Reading an antibody interface with an Emticicia F5/8 type C domain protein

An arginine, flanked by tyrosines and an isoleucine, sits on a strand of our target, an F5/8 type C domain-containing protein from an unclassified Emticicia. The binder is an antibody Fv. Every structure here is predicted, and every binding outcome is computed from those structures rather than measured.

Target sequence: MKKLLTTITFLVISIGAMAQAKLKPTPTTGLLTNASYAYASVYAPIKSTGFSPTAVTIQLNLAKGTGTPAGYASIQGSVDGISYEKIGTDSVAISNTTTQLKIWKLTTHAYPWYRVRLIGSGTQSTAFNAWIHVN

Starting Fv: VH: QVQLQQSGAELVKPGASVKISCKASGYTFTDYNINWVKQRPGKGLEWIGQINPGDGKTNYNGKFKGKATLTADKSSSTAYMQFSSLTSEDSAVYFCARLINGPHLGLDYWGQGTTLTVSS VL: DIQMTQTTSSLSASLGDRVSISCRASQDIDKDLNWYQQKPDGTVKLLIHYTDKLQSGVPSRFSGSGFGTDYSLTITNLEQEDIATYFCQQYYDYPWTFGAGTKLEIK

Here is the predicted structure of the unmutated complex.
């Protein structure tokens, strides 16, 4: 028998201020490896602002540790924090470079939950870090 | 030219163990994971698991944990799958296949398959 | 586990025809889908990865498409060598799962 007891640490951000928040990595090591799935997640609900929908910017930084990184990354959104759907049309390929930067700019803040989903497909130990900025 | 050469057909009795080999050539063995796939006669394909030959790490489909054991020998560029406690449900063709190193996951080269028959 | 459904188990067509083989996932798999070909002699090869990326050496008469839960493989100008069983496979999450296959016969 097993129930996977998952402790989810939420990073709540304030809407209507120029706030930046770091997304929580899974695995907590923040490392992407061969044939593995990794995530960087955040809970970013809209507070009452009295004004227009906000824009959302998500940044992903990758830093090569070992090997020859490969794979891809995309962003996803969710209402319940459990069922996610892709935001946008394409993934970004993970490059075999010392560092890599990807920024997604969204014109609407449509979800309380955002995450970056990463798939590692080459032998690697790649550090991933992500941030969200809500305007 | 990438090639995965599997060991020959096996005819075994229920309760026995068997070890199927998959010898790799034409590429650097430790740079690519080896996957194993089951195909029963007239049925589709089932993913059994994979092994990273570089560090020996494995990942199994839960249906096959405790049934299959994956190992790799770097010096001979050979991956192995061992079954224990065989039953007639284990009669199938078993493939090894290489995981690509591109931006997406996929099994780009397959062995010729090994037929396992478990006969009472 | 993510179920992959190929509702058509076998399909018959003439040389030169265009055919499409469907594959449906039990959830959104974000285009993490591959197509494999298994010839009658049992040999298997990867045709397409990530929905629509053609593997090196695969003829351009093969193409893939889809998003969300619905995917297809299209073969144009069917040739005798295309007699095979075609499997879809998702790699969105472990365990990786395959469709049951669609057997293509010419004639």
């Amino acid at each position: 028998m097993k129930k996977l007891l998952t402790t989810i640490t939420f990073l709540v951000i304030s809407i209507g201020a120029m706030a930046q928040a770091k997304l929580k990595p899974t695995p907590t090591t923040g490392l992407l490896t061969n044939a593995s799935y990794a995530y960087a997640s955040v809970y970013a609900p809209i507070k009452s602002t009295g004004f227009s929908p906000t824009a959302v910017t998500i940044q992903l930084n990758l830093a090569k540790g070992t090997g020859t990184p490969a794979g891809y990354a995309s962003i996803q959104g969710s209402v319940d924090g459990i069922s996610y759907e892709k935001i946008g049309t394409d993934s970004v390929a993970i490059s075999n470079t010392t560092t890599q930067l990807k920024i997604w700019k969204l014109t609407t803040h449509a979800y309380p939950w955002y995450r970056v989903r990463l798939i590692g497909s080459g032998t690697q130990s790649t550090a991933f870090n992500a941030w969200i900025h809500v305007n | 030219q990438v090639q995965l050469q599997q060991s020959g057909a096996e005819l075994v009795k229920p309760g026995a163990s068997v070890k199927i080999s998959c010898k790799a050539s034409g590429y650097t063995f430790t740079d690519y994971n080896i996957n194993w796939v089951k195909q029963r006669p007239g049925k589709g394909l089932e993913w059994i698991g994979q092994i990273n030959p570089g560090d020996g790490k494995t990942n199994y489909n839960g249906k096959f944990k405790g049934k299959a054991t994956l190992t790799a020998d770097k010096s001979s560029s050979t991956a192995y799958m061992q079954f224990s406690s065989l039953t007639s449900e284990d009669s199938a063709v078993y493939f090894c296949a290489r995981l690509i190193n591109g931006p997406h996951l996929g099994l780009d080269y397959w062995g010729q398959g090994t037929t396992l028959t478990v006969s009472s | 586990d993510i179920q992959m459904t190929q509702t058509t188990s076998s399909l018959s067509a003439s040389l030169g025809d265009r055919v499409s083989i469907s594959c449906r996932a039990s959830q959104d798999i974000d285009k993490d889908l591959n197509w494999y070909q298994q010839k009658p002699d049992g040999t298997v090869k990867l045709l397409i990865h990530y929905t629509d990326k053609l593997q090196s050496g695969v003829p351009s008469r093969f193409s893939g498409s889809g998003f969300g839960t619905d995917y297809s493989l299209t073969i144009t100008n069917l040739e005798q060598e295309d007699i095979a069983t075609y499997f879809c496979q998702q790699y969105y999450d472990y365990p990786w799962t395959f469709g049951a296959g669609t057997k293509l016969e010419i004639k």

H: and L: mark the antibody's heavy and light chains, and target residues have no prefix. Numbering is sequential along each chain, not an antibody scheme.

The arginine is R117. Initially, it forms salt bridges with L:D30 and L:D32, while L:Y92 lies against it. CDR-L3 also meets Y37, and CDR-H3 reaches Y72, I119 and S121.

Design 1, H:N52->Y + L:D32->E + L:Y94->F, is predicted to bind more tightly than the start and becomes the current lead. In CDR-H2, the tyrosine rests against N34 and T123, where asparagine only grazed N34. L:E32 keeps the aspartate's contacts with Y72 and R117. L:F94 loses a hydrogen bond to the A35 backbone, but H:Q50 gains one, and L:D30 gives up several contacts. This comparison cannot assign credit to any single swap.

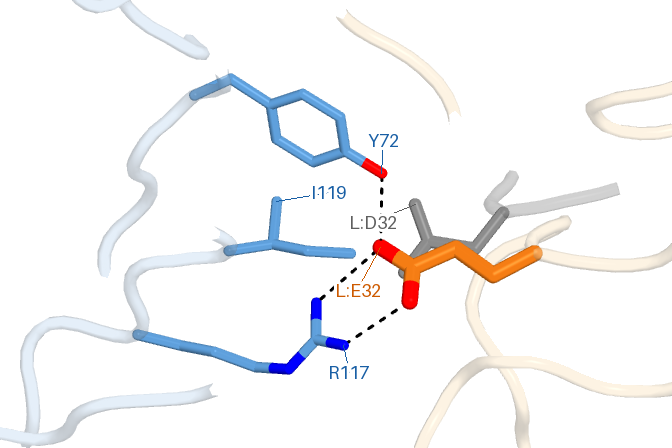
L:D32->E is shown near Y72, R117 and I119, with the old side chain gray, the new one orange and target residues blue. In every panel, a dashed line is a polar contact in that particular model; the description keeps to bonds found in a majority of the models.

With design 2, H:L105->D + L:Y92->E + L:D93->E, predicted affinity decreases sharply. No reliable pose emerges, so only the old contacts offer clues. H:L105 lay against I119 and S121, while L:Y92 leaned on R117 and hydrogen-bonded to Q76. Carboxylates are costly to bury and probably replace these side chains poorly.

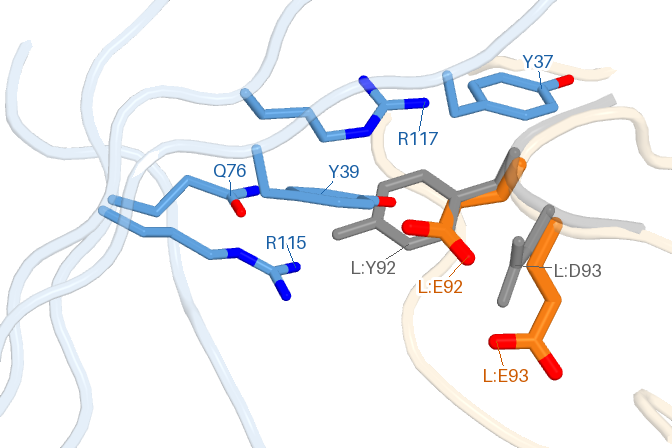
L:Y92->E + L:D93->E are laid onto the earlier pose near Y37, Q76 and R117.

Design 3, H:D31->H + H:Y52->R, is expected to be a much weaker binder. Its placement is uncertain. H:D31 only brushed T123, so losing the H:Y52 ring against N34 and T123 seems the likelier cause, though neither swap is isolated.

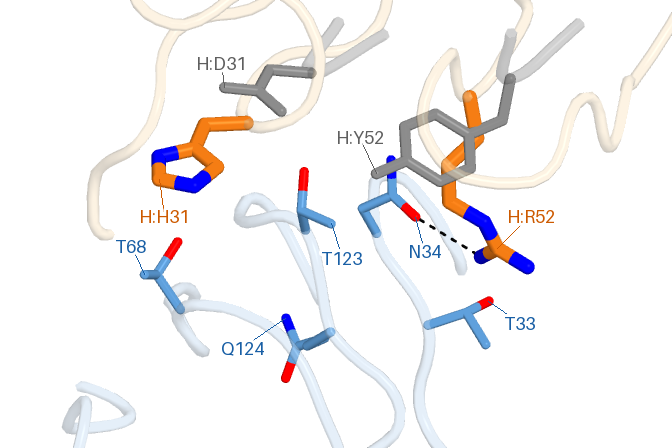
H:D31->H + H:Y52->R appear with N34, T123 and Q124.

Design 4, H:Q50->M + L:Y92->Q + L:D93->F, is predicted to bind far more weakly. It has no dependable pose. Methionine cannot reproduce the glutamine's hydrogen bond to A35, and L:Q92 has no ring to offer R117. Either loss could matter, as could added bulk at L:93, which previously just skimmed Y37.

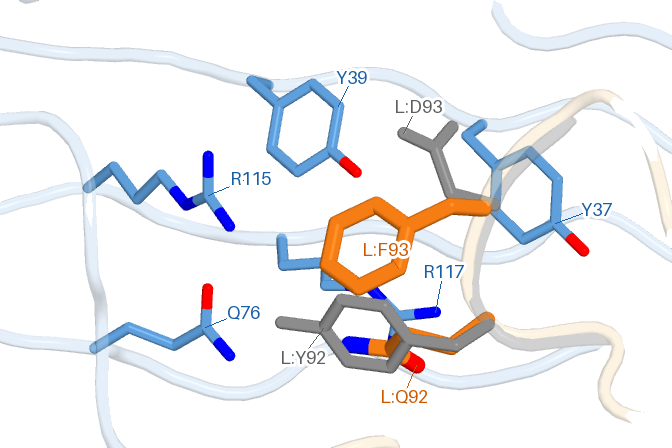
L:Y92->Q + L:D93->F are laid onto the earlier pose beside Y37, Q76 and R117.

Design 5 makes the single swap L:E32->D, and predicted affinity decreases greatly. The hydrogen bond to Y72 and salt bridge to R117 survive, but close packing with Y72 goes. Glutamate's extra methylene probably provides useful reach. Aspartate did lie against Y72 in the starting design, so its fit appears to depend on its surroundings.

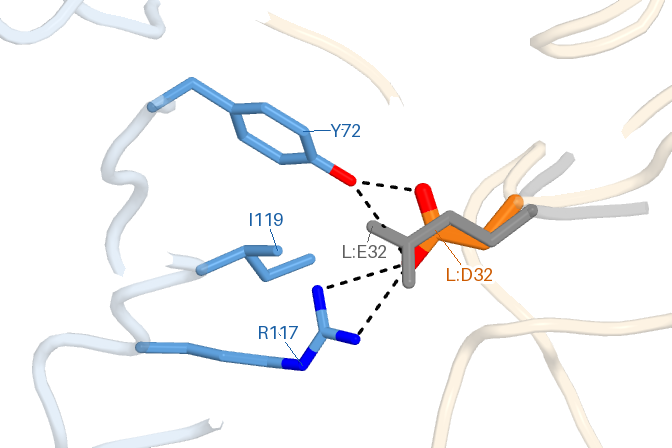
L:E32->D is shown beside Y72, R117 and I119.

Design 6, L:Y92->F, is expected to be a far weaker binder. Only a hydroxyl is removed, yet the complex can no longer be placed confidently. That group hydrogen-bonded to Q76, suggesting that this CDR-L3 position needs a polar tip as well as a ring.

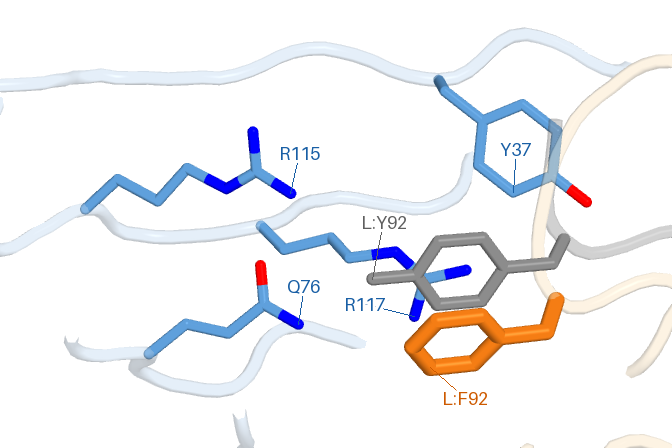
L:Y92->F appears with Q76, R115 and R117.

In design 7, H:P103->S + H:H104->E, predicted affinity is essentially unchanged, and the current lead stays. The serine's backbone hydrogen-bonds to S121, which proline only grazed, while glutamate loses the histidine's close contact with Y72. These CDR-H3 changes may offset each other, or both may matter little.

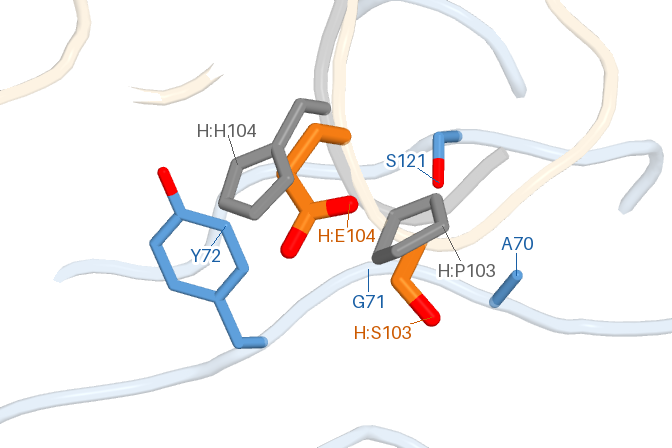
H:P103->S + H:H104->E are shown near G71, Y72 and S121.

Design 8, H:H104->I + L:Y91->V, is predicted to bind about as tightly as the current lead and is not kept. L:91 hydrogen-bonds to Y37 through its backbone, which valine does too. Isoleucine has little contact with Y72, but new packing elsewhere, including H:L105 against Y37, may compensate.

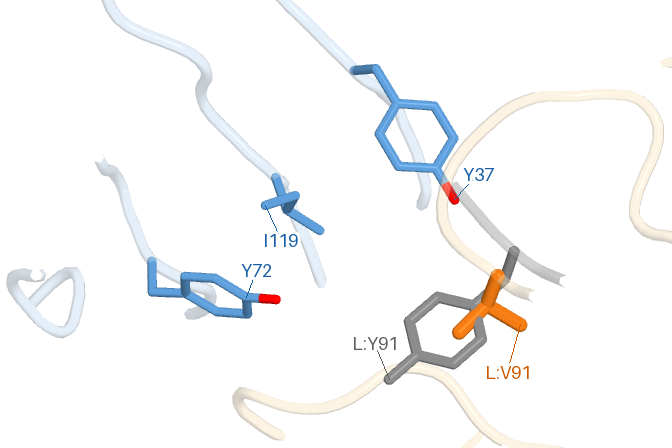
L:Y91->V appears beside Y37, Y72 and I119.

With design 9, H:L105->F, predicted affinity increases, making this the current lead. Leucine covered I119 and S121; phenylalanine also reaches A35, Y37 and G120. Its broad ring probably fills this largely nonpolar strand surface better. Nearby, H:P103 settles against G71 and H:H104 hydrogen-bonds to Y72, while H:K57 gains a bond to T33.

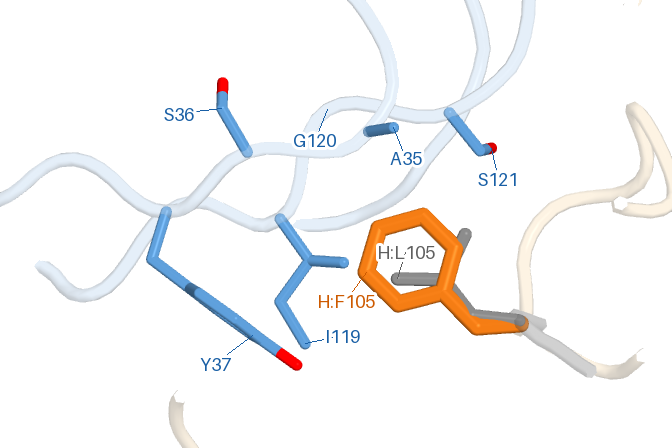
H:L105->F is shown with A35, Y37, I119, G120 and S121.

Design 10, H:P103->K + L:E32->Q, is predicted to bind more weakly. Neutral glutamine keeps the hydrogen bond to Y72 but loses both the packing there and the R117 salt bridge. Lysine lies against Y72, whereas proline met G71, and the H:H104 hydrogen bond disappears. The missing negative charge is a plausible cause, though the lysine may contribute.

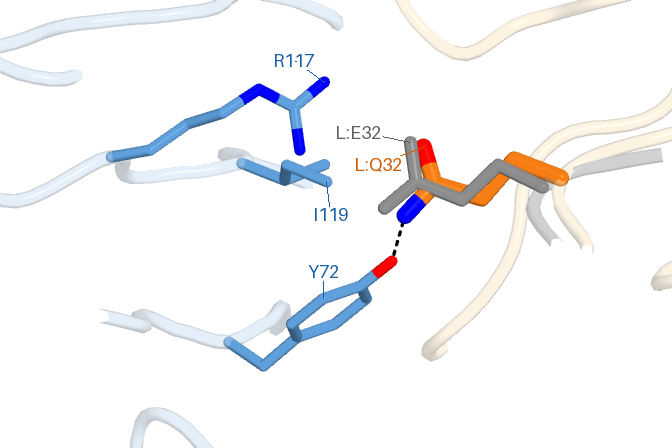
L:E32->Q appears with Y72, R117 and I119.

For design 11, H:L99->T + L:D30->Y, predicted affinity decreases steeply. There is no trustworthy pose to inspect. The swaps shorten a nonpolar side chain that rested on A35 and remove the charge that paired with K86, and either could be responsible.

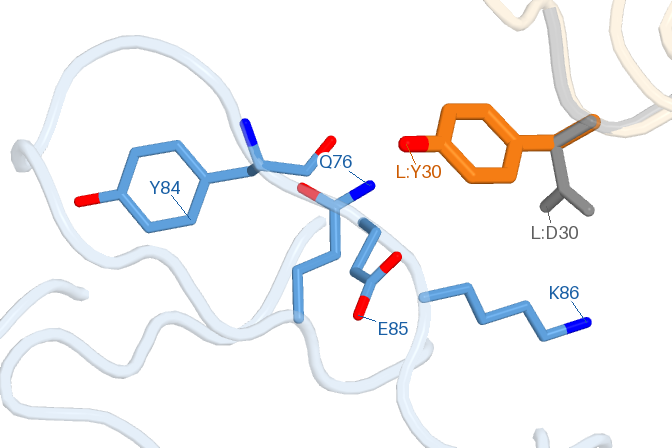
L:D30->Y is laid onto the earlier pose near Q76, E85 and K86.

Design 12, L:F94->Y, leaves predicted affinity about level and is not carried forward. Both rings lie against Y37. The restored hydroxyl bonds to the A35 backbone, while H:Q50, H:K57 and H:H104 lose their hydrogen bonds. A new bond need not bring a net gain when the rest of the interface adjusts.

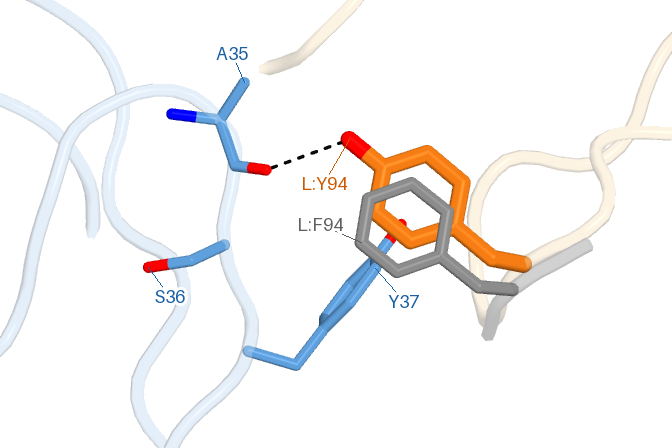
L:F94->Y is shown beside A35, S36 and Y37.

Design 13, L:D30->E + L:Y91->S, is expected to be a weaker binder. The longer acid moves its salt bridge from K86 to R117 and hydrogen-bonds to Q76, while serine preserves the backbone bond to Y37. Heavy-chain contacts with T33 and G122 are lost. These mixed changes do not clearly explain the decline.

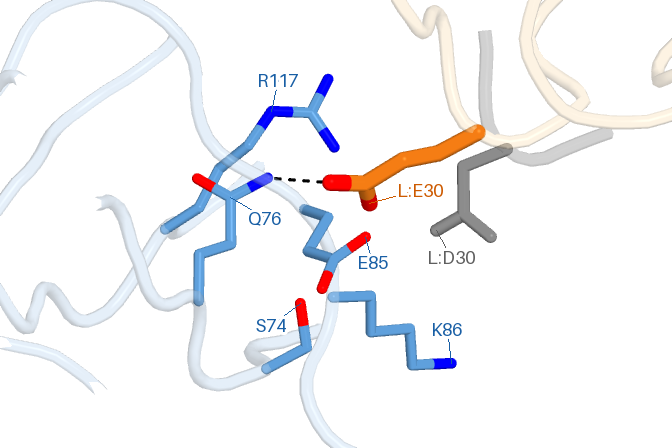
L:D30->E appears with Q76, K86 and R117.

Design 14, H:G54->Y + H:L99->M, is expected to be a stronger binder and becomes the current lead. Where glycine made no lasting contact, tyrosine rests against T123, and H:Y52 gains a hydrogen bond to that same loop residue. Methionine touches A35 less than leucine did, and H:Q50, H:K57 and H:N101 lose contacts. A better fit around T123 may outweigh those losses, although the swaps are not tested separately.

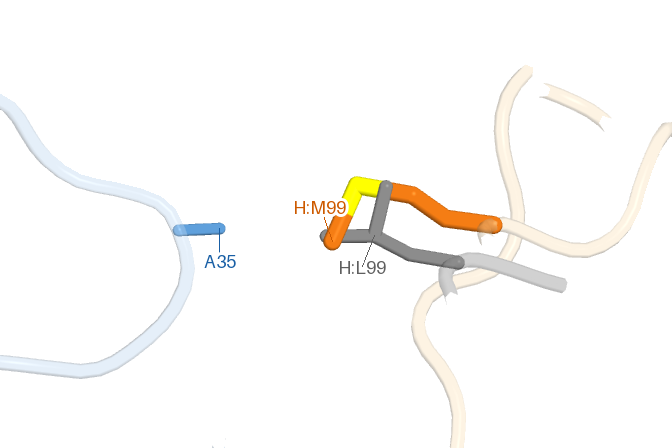
H:L99->M is shown next to A35.

Design 15, H:N33->S + H:F105->L, is predicted to bind much more weakly. Serine loses the CDR-H1 hydrogen bond to N34, leucine retreats to I119 and S121, and H:H104 no longer bonds to Y72. Design 9 suggests that removing the ring explains part of the drop, and the lost N34 bond may add to it.

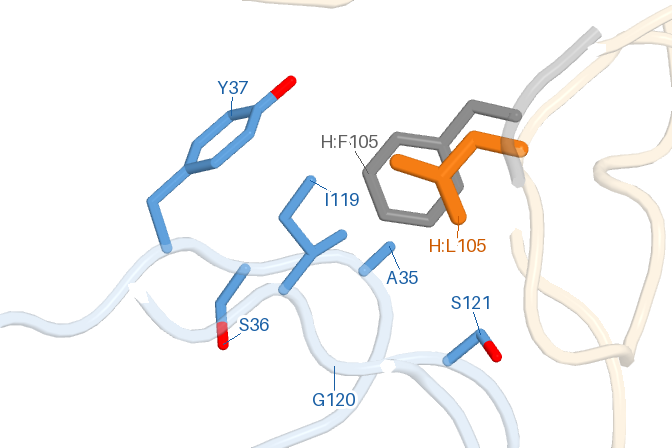
H:F105->L appears with A35, Y37, I119, G120 and S121.

Design 14 is the best overall, with a confidently modelled interface and a predicted affinity far above the start. It carries H:N52->Y + H:G54->Y + H:L99->M + H:L105->F + L:D32->E + L:Y94->F.

Final Fv: VH: QVQLQQSGAELVKPGASVKISCKASGYTFTDYNINWVKQRPGKGLEWIGQIYPYDGKTNYNGKFKGKATLTADKSSSTAYMQFSSLTSEDSAVYFCARMINGPHFGLDYWGQGTTLTVSS VL: DIQMTQTTSSLSASLGDRVSISCRASQDIDKELNWYQQKPDGTVKLLIHYTDKLQSGVPSRFSGSGFGTDYSLTITNLEQEDIATYFCQQYYDFPWTFGAGTKLEIK

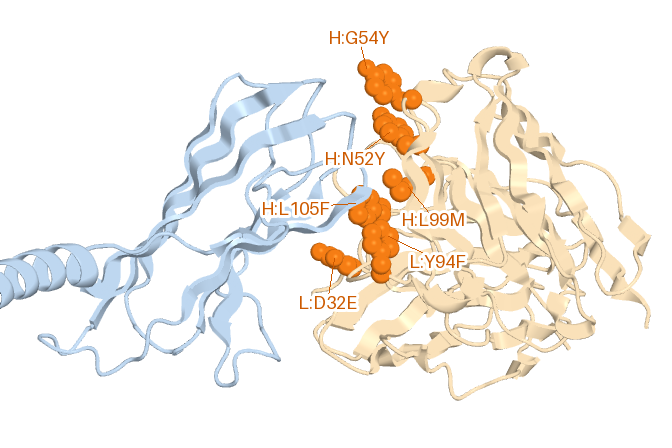
The final complex shows the target in pale blue and the binder in pale orange, with side chains changed from the start as orange spheres.

Against this target, the predictions favor glutamate at L:32, reaching both Y72 and R117, and tyrosine at L:92, with its ring against R117 and its hydroxyl at Q76. They prefer phenylalanine to leucine at H:105, across A35, Y37 and I119. Single swaps support all of these choices.

Less directly, combined swaps favor tyrosines at H:52 and H:54 around T123, asparagine at H:33 facing N34, and aspartate at L:30 near K86. L:94 accepts either phenylalanine or tyrosine, and H:103, H:104 and L:91 tolerate some substitutions. The predictions argue against shortening L:E32 or removing the L:Y92 hydroxyl and, more tentatively, against neutralizing L:32 or placing charges at H:52 and H:105.